# Editing a minibinder against a Nocardia DUF5753 protein

The target is a DUF5753 domain-containing protein from Nocardia.

Target sequence: MTAEQTEQAVGLASRAATARDEDGITPLGGLFSDAFNMYVGMERSTQRLTSYEVQVPGLLQTADYARALIGAFLHDGSAEEIEQRVRIRLNRQVAVTRKTCPVDLHVLLDEAALYRMVGGPKVMAAQHRYLADVSTRPNVTLRIHPYSAGYTRGILHGSFVLLDFGTNSKGLPSEPPVVYLDGGMSSDLYLERPEVVRRYTEMAEAIRQTALDEKTSRDLLRRVARSFDGDR

Starting binder: MREARRALRLIRQLVRAEEYEIALDGLYDLVAYLYRLDDLSPEARRVFARASKLWMRVKRAYDAQQRRRRRRR

Predicted complex (target, then binder):
């Protein structure tokens, strides 16, 4: 590639990005790693998102729950930085709540997430009522994986996300699916090899088969929410 | 959308030339633009997914290249 072709390609990409959003509601504003920002982009554009989670997923957090959790991780962070991160997290939720082509969201939530205290009993109660309510949306399937199910094969690998980009108008695959692993204190991982994607798909199915059904999961969420209200 | 597809094609040329750092910067800017555009049509979502996945592949190649350079030092 010539120096001129290189400059032309960079110029085109830069012009395509000239309307950078400075209000702080886009996750691409520098507060997060490039890898996470790319994940958020895929999250927004995916047709189906299936996940196994050991804490309430960011796509389904109330503002107060998110604030408490982010504040715990950024204990030296300013109130302004915490609020900016809360706004960014809530803006991701448009993928679920928008009217046009919302993500088909399938969450397998470990029962431990119902009890690990975040923000106090009032915040926990509101969070779990929200989970129960949002799970009634046609595009949201939420199933609790109960303690009584034991160590289903898939949970020993930790949390994971499956991104399925669906099919085009002719029923053909649009883009191959991806597995995303949040690295926590290490780098995030994106896995796209077909045999790896198949393994994670099978693990998600195994977890689903031992999870509570949707109605039972909603009933449990509402019962746990009441326990946070009534436990004076 | 025509501009975004053109940018992606040119960035692929950068990747073939192993200009990984420049390609990563271009892909990041392209994904940022597509996110702000908030176009949820099937074509826009395809371009978004392609750009994001290409960034991930190029990031792996770039990191591997940097590891080889460090070992030689």
């Amino acid at each position: 590639m010539t120096a001129e072709q290189t400059e032309q390609a960079v110029g085109l990409a830069s012009r395509a990005a000239t309307a950078r959003d400075e209000d702080g509601i886009t996750p691409l504003g520098g507060l997060f790693s490039d890898a996470f920002n790319m994940y958020v982009g895929m999250e927004r554009s995916t047709q189906r998102l299936t996940s196994y989670e050991v804490q309430v997923p960011g796509l389904l957090q109330t503002a107060d729950y998110a604030r408490a959790l982010i504040g715990a991780f950024l204990h030296d962070g300013s109130a302004e930085e915490i609020e900016q991160r809360v706004r960014i997290r809530l803006n991701r939720q448009v993928a679920v709540t928008r009217k046009t082509c919302p993500v088909d969201l399938h969450v397998l939530l470990d029962e431990a997430a119902l009890y690990r205290m975040v923000g106090g009993p009032k915040v926990m109660a509101a969070q779990h009522r929200y989970l129960a309510d949002v799970s009634t949306r046609p595009n949201v399937t939420l199933r609790i994986h109960p303690y009584s199910a034991g160590y289903t094969r898939g949970i020993l690998h930790g949390s994971f996300v499956l991104l399925d980009f669906g099919t085009n108008s002719k029923g053909l695959p649009s883009e191959p699916p991806v597995v995303y692993l949040d690295g926590g204190m290490s780098s995030d991982l994106y896995l796209e090899r077909p045999e790896v994607v198949r393994r994670y798909t099978e693990m998600a199915e195994a977890i689903r088969q031992t999870a509570l059904d949707e109605k039972t999961s909603r009933d449990l969420l509402r019962r746990v929410a009441r326990s946070f209200d009534g436990d004076r | 959308m025509r501009e975004a597809r053109r940018a992606l094609r040119l960035i692929r040329q950068l990747v073939r030339a192993e200009e990984y750092e420049i390609a990563l910067d271009g892909l990041y800017d392209l994904v940022a633009y597509l996110y702000r555009l908030d176009d949820l049509s099937p074509e826009a979502r395809r371009v978004f997914a392609r750009a994001s996945k290409l960034w991930m592949r190029v990031k792996r190649a770039y990191d591997a290249q940097q590891r080889r350079r460090r070992r030689r030092r």

All structures and effects on binding described here are computed predictions, not measurements.

## A32S and Y33Q

Problem: Before the binder edits A32S and Y33Q go on the order sheet, are they predicted to hurt binding?

Solution: No, they are essentially neutral, so the starting design remains the parent. In the binder's second helix, Ala32 rests on target Leu28, and Tyr33 on target Ala16 and Ala17. Their polar replacements only graze the target, suggesting that the old contacts are dispensable or offset by gains elsewhere.

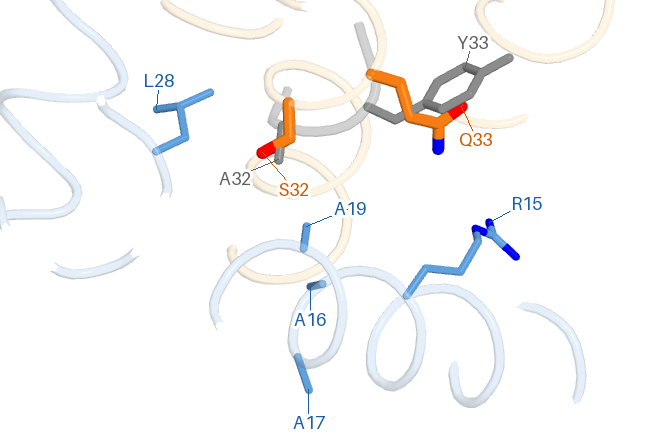
Y33Q and A32S near target Arg15, Ala16, Ala17, Ala19 and Leu28, with old side chains gray, new ones orange and target residues blue. These views use one predicted model apiece and draw its polar contacts as dashes; the discussion ignores those that don't recur across predictions.

## R6N, G26Y and M56R

Problem: Would R6N, G26Y and M56R be expected to hurt the binder's grip?

Solution: Yes, severely, and they are dropped. The variant cannot be placed reliably on the target, so its contacts are unknown. In the parent, Met56 of the third helix lies against target Met42 and Tyr190. A charge may suit that hydrophobic patch poorly, though the other edits could also be responsible.

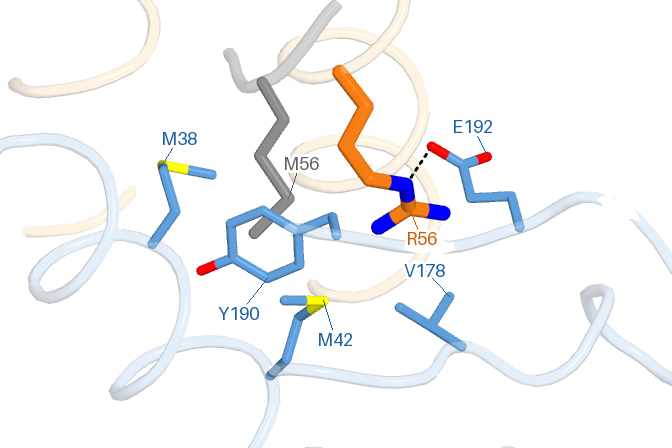
M56R with target Met38, Met42, Val178, Tyr190 and Glu192.

## S52A

Problem: Does S52A gain or lose predicted affinity compared with the parent?

Solution: Neither; affinity is conserved and the parent stays. Both serine and alanine at this third-helix position touch target Met42, so the hydroxyl appears unnecessary.

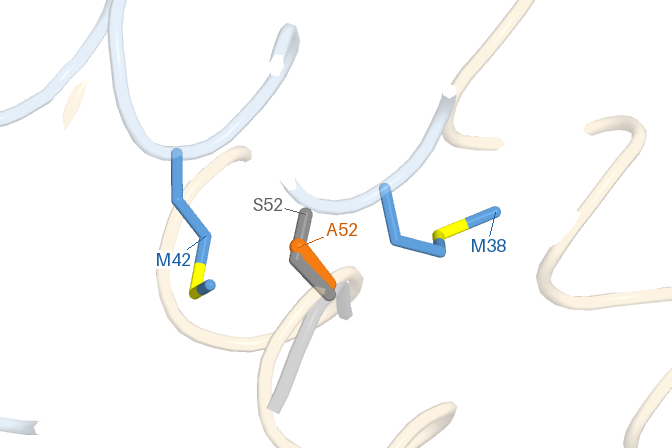
S52A beside target Met38 and Met42.

## L10F, A49V and W55V

Problem: Is the combination of L10F, A49V and W55V predicted to be affinity-enhancing, affinity-reducing or neutral?

Solution: Affinity-reducing, so it is discarded. Phe10 keeps leucine's contact with target Ala9, and Val49 touches more of the target than alanine does. However, Trp55 spans target Asp34, Ala35 and Met38, while valine reaches only Met38. Binder Tyr28 and Val31 also lose Met38. Losing the broad ring is a plausible cause, though it is not isolated.

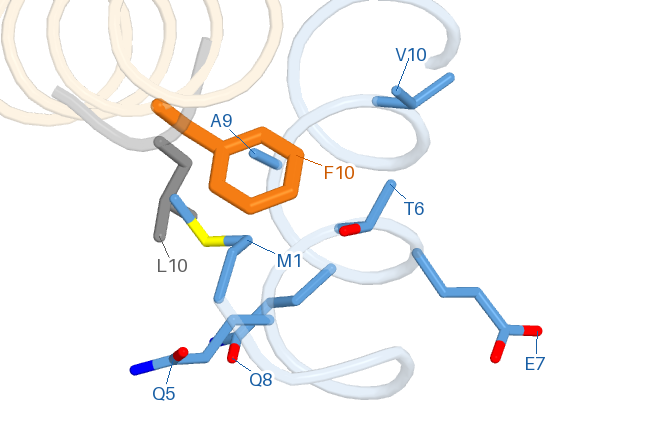
L10F near target Met1, Gln5, Thr6, Gln8 and Ala9.

## G26L and L40M

Problem: Is predicted binding better after G26L and L40M, or not?

Solution: Not better; it is about unchanged, and the parent stands. Leu26 in the second helix meets target Ala9 and Ala13, where glycine only skims Ala13. In the following loop, Met40 leans on target Arg98 just as leucine does. The added contact brings no evident benefit.

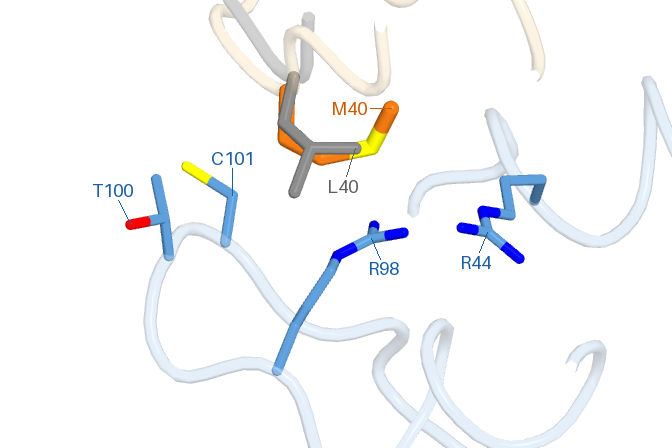
L40M near target Arg44, Arg98, Thr100 and Cys101.

## L30W and Y35K

Problem: Before ordering L30W with Y35K, should we expect binding to suffer?

Solution: Yes, badly, and neither is kept. No trustworthy bound arrangement emerges. In the parent's second helix, Tyr35 nestles against target Thr26, Pro27, Val40 and Arg44 and hydrogen-bonds to Arg44 and Asn91. Lysine would remove the ring and bring positive charge near that arginine. Leu30 has no stable target contact, but a bulky tryptophan there might disturb the binder's fold.

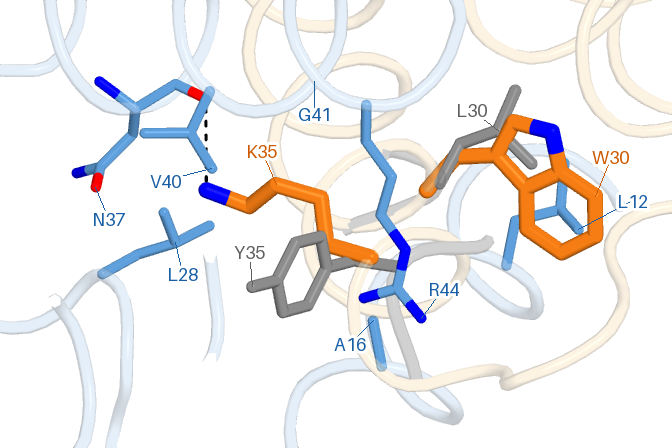
Y35K and L30W with target Leu12, Ala16, Leu28, Asn37, Val40 and Arg44.

## A32V and W55Y

Problem: Would A32V and W55Y loosen the modelled grip on the target?

Solution: Yes, they would weaken it, so the parent is retained. Val32 keeps target Leu28 and adds Arg20. Tyr55 hydrogen-bonds to target Asp34 and keeps Met38 but gives up Ala35, while binder Met56 loses target Met42. A hydrogen bond may not make up for tryptophan's larger surface, although valine could share the blame.

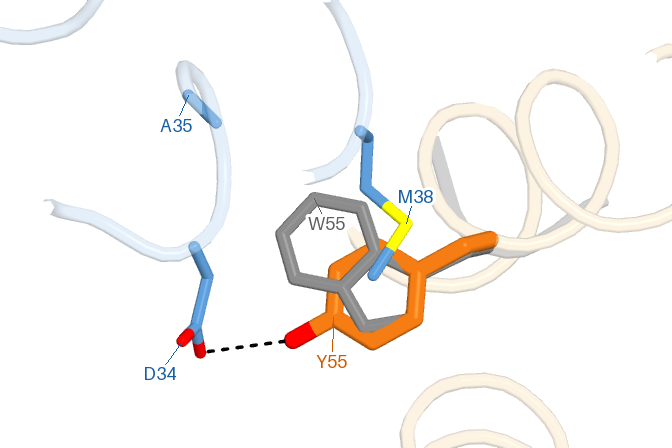
W55Y against target Asp34, Ala35 and Met38.

## L40F and M56F

Problem: Do L40F and M56F gain or lose computed affinity relative to the parent?

Solution: They gain a great deal, and this candidate becomes the parent. Leu40 touches only target Arg98, whereas Phe40 also reaches Arg44, Val94 and Thr100. Phe56 keeps methionine's partners, target Met42 and Tyr190, and adds Ala35, Met38 and Tyr180. A rigid ring plausibly fills this hydrophobic, partly aromatic patch better, but the pair does not reveal each edit's share.

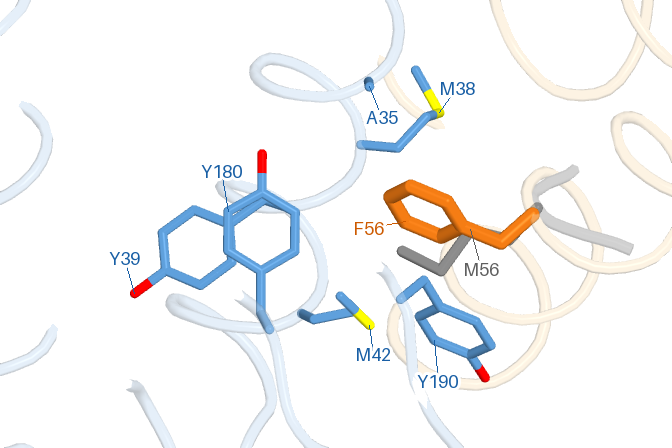
M56F among target Ala35, Met38, Tyr39, Met42, Tyr180 and Tyr190.

## A32L, D38R and F40L

Problem: How do the predictions classify A32L, D38R and F40L together: enhancing, reducing or neutral?

Solution: Strongly affinity-reducing, and the parent stays. Leu32 loses alanine's contact with target Leu28, as does binder Tyr28, hinting that leucine is too large here. In the loop, Arg38 forfeits aspartate's salt bridge to target Arg44, and Leu40 retains only Arg44 of phenylalanine's partners. Crowding, charge reversal and lost contact may all contribute.

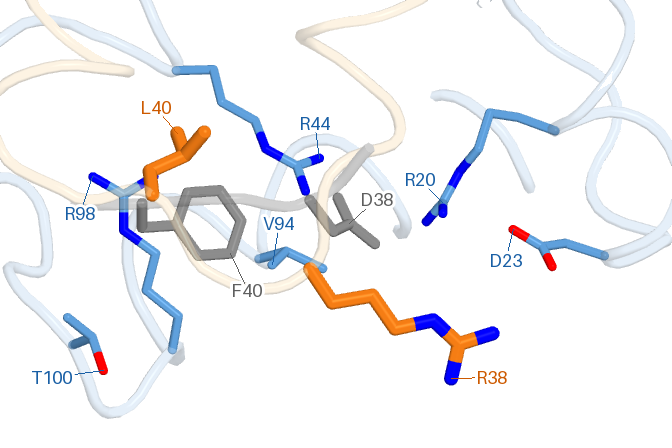
F40L and D38R near target Arg20, Asp23, Arg44, Val94, Arg98 and Thr100.

## R45H and R60V

Problem: Is modelled binding better after R45H and R60V?

Solution: No, it is worse, and both are set aside. In the third helix, His45 keeps target Ser45, loses Cys101 and removes a like-charge approach to Arg98. Val60 cannot form arginine's salt bridge with target Glu192. That lost charge pair is a reasonable suspect, though binder Tyr28 and Arg36 also lose hydrogen bonds to the target's backbone.

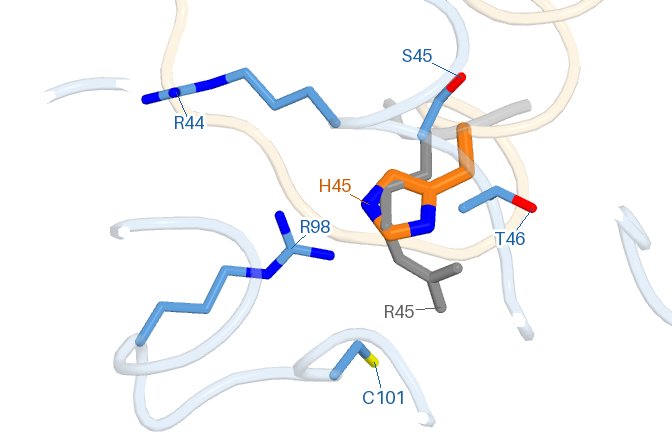
R45H near target Arg44, Ser45, Thr46, Arg98 and Cys101.

## F48M

Problem: Before F48M goes on the order sheet, is it expected to hurt binding?

Solution: No, it actually helps, and it joins the parent. Phe48 in the third helix lies against target Gly41, Arg44 and Ser45; methionine keeps only Gly41 and Ser45. The contacts do not explain the gain. Perhaps a flexible chain fits more easily against this stretch of target helix.

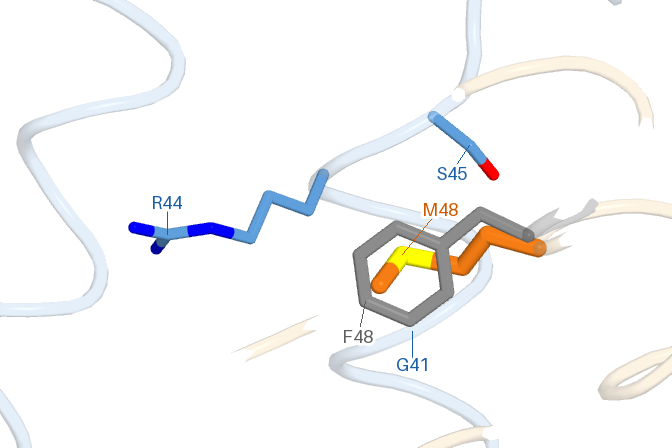
F48M against target Gly41, Arg44 and Ser45.

## R6H

Problem: Would R6H weaken the binder's predicted hold on the target?

Solution: No, binding should hold steady, and the parent keeps Arg6. That first-helix arginine merely brushes target Gln8, while histidine settles against Leu12. This contact seems to matter little.

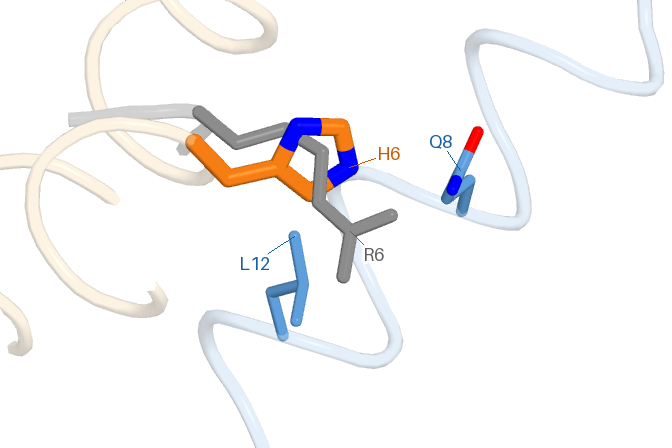
R6H near target Gln8 and Leu12.

## I11T, K53R and R57E

Problem: Compared with the parent, do I11T, K53R and R57E gain or lose predicted affinity?

Solution: They lose affinity and are not carried forward. Position 11 has no lasting target contact either way. Arg53 keeps lysine's salt bridge to target Glu175 and adds another to Glu192. Glu57, however, replaces a salt bridge to Glu192 with a like-charge encounter. Repulsion is a likely contributor, and binder Phe56 also loses target Tyr180.

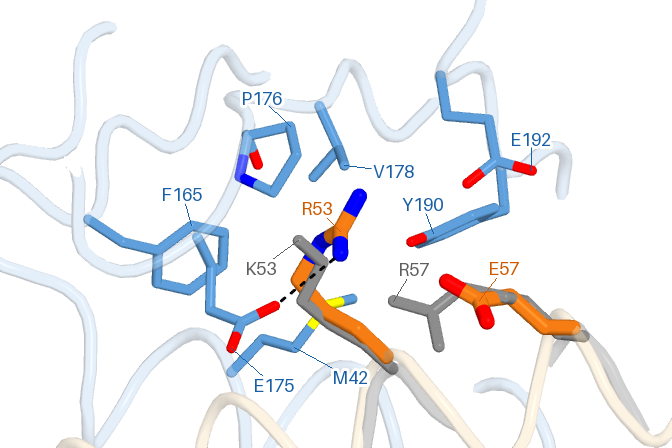
K53R and R57E near target Met42, Phe165, Glu175, Pro176, Tyr190 and Glu192.

## D38E, R45L and K53N

Problem: Would the predictions class D38E, R45L and K53N as enhancing, reducing or neutral?

Solution: Affinity-enhancing, and this candidate is the new parent. Glu38 loses aspartate's salt bridge to target Arg44. Leu45 rests against target Arg98, where arginine brought a like charge. Asn53 gives up lysine's bonds to target Glu175 and the Pro176 backbone, but hydrogen-bonds to Tyr190 and stays against Met42 and Phe165. Relieved repulsion and a less charged fit may outweigh the lost salt bridges, though no edit is tested alone.

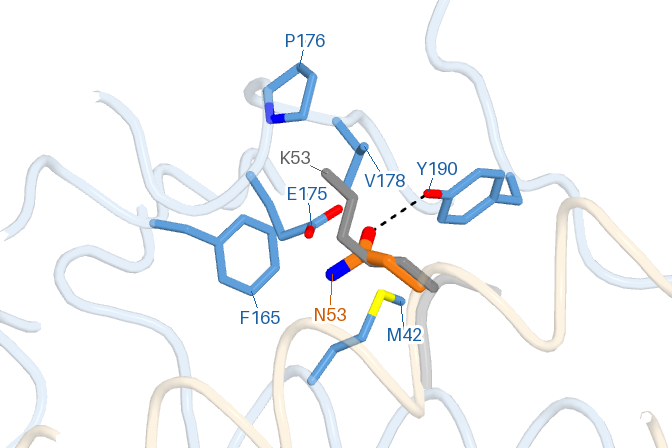
K53N among target Met42, Phe165, Glu175, Pro176, Val178 and Tyr190.

## F40H

Problem: Is computed binding better after F40H, or not?

Solution: Not better; it is roughly the same, and Phe40 stays. Histidine keeps target Arg98 but loses Arg44, Val94 and Thr100. Those contacts seem expendable in this parent, which hints that M56F supplied much of the earlier joint gain.

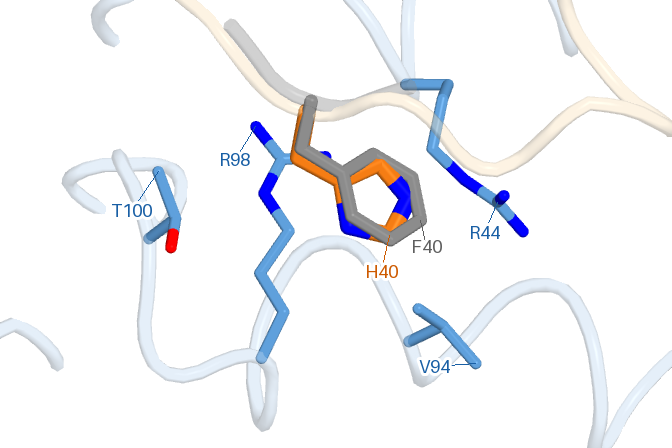
F40H near target Arg44, Val94, Arg98 and Thr100.

## L14F and A49G

Problem: If L14F and A49G go on the order sheet, is binding predicted to suffer?

Solution: No, the pair is essentially neutral, and the parent is unchanged. Phe14 in the first helix reaches target Met1, Thr6 and Ala9, where leucine only grazes Thr6. Gly49 loses alanine's contact with target Phe165 but keeps its backbone hydrogen bond to Ser45. The effects may be small or may cancel.

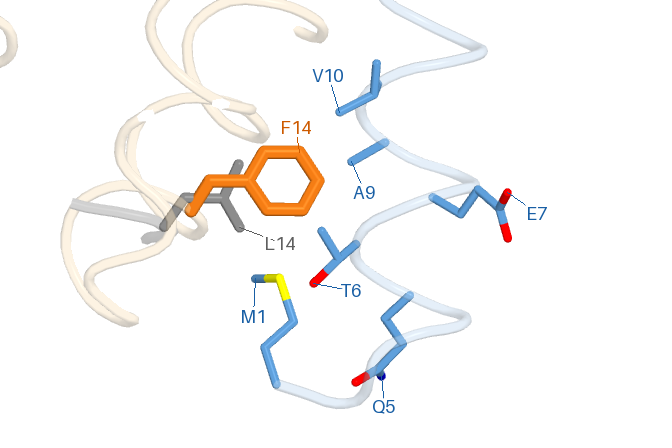
L14F near target Met1, Gln5, Thr6, Ala9 and Val10.

## L10F

Problem: Would L10F alone be expected to hurt the binder's grip?

Solution: No, binding should stay level, so the edit is not adopted. Leu10 only skims target Met1, Gln5 and Gln8, while phenylalanine rests on Ala9. Although the parent has since changed, this suggests that W55V or A49V caused the loss in the earlier candidate containing L10F.

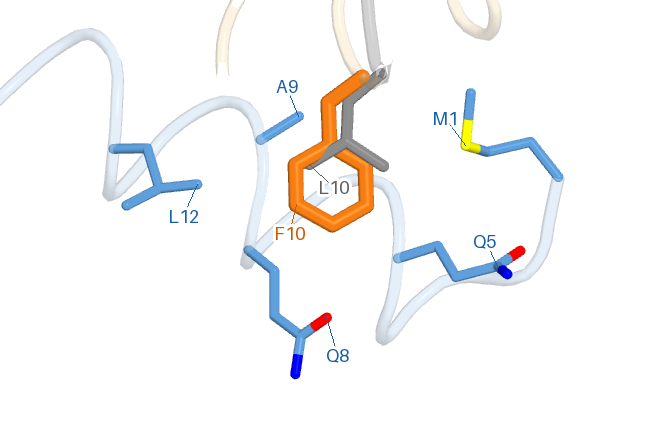
L10F near target Met1, Gln5, Gln8, Ala9 and Leu12.

## What the target wants from a binder

The best design carries D38E, L40F, R45L, F48M, K53N and M56F. It is predicted to bind far better than the start, with a confidently modelled interface.

Final binder: MREARRALRLIRQLVRAEEYEIALDGLYDLVAYLYRLEDFSPEALRVMARASNLWFRVKRAYDAQQRRRRRRR

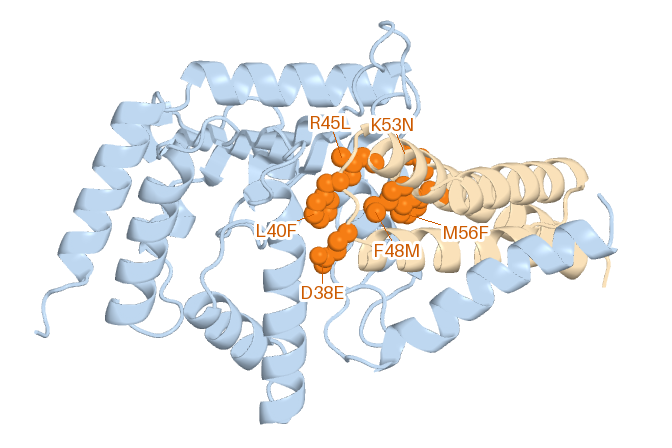
The final complex, with the target pale blue, the binder pale orange and side chains that differ from the start as orange spheres.

The predictions favor an interface carried by the binder's second and third helices. Its aromatic core is Phe56, against target Met38, Met42, Tyr180 and Tyr190, with Trp55 beside it. Tyr35 and Tyr28 combine ring contacts with hydrogen bonds, the former to target Arg44 and Asn91 and the latter to Asn37 and the Leu28 backbone. Binder position 48 prefers methionine to phenylalanine, the only gain traced to a single edit.

The predictions also favor arginines at binder positions 57 and 60, facing target Glu192. Leucine at 45, near target Arg98, and asparagine at 53, near target Tyr190, are favored as a set with Glu38. Small residues fit at 32 and 52, and the loop accepts phenylalanine or histidine at 40. Added contacts from the first helix bring little.

The changes to avoid are inferred from combined edits, so each is less certain: a positive charge at binder position 35, 38 or 56, a negative one at 57, loss of Arg60, a smaller side chain at 55, and extra bulk at 30 or 32.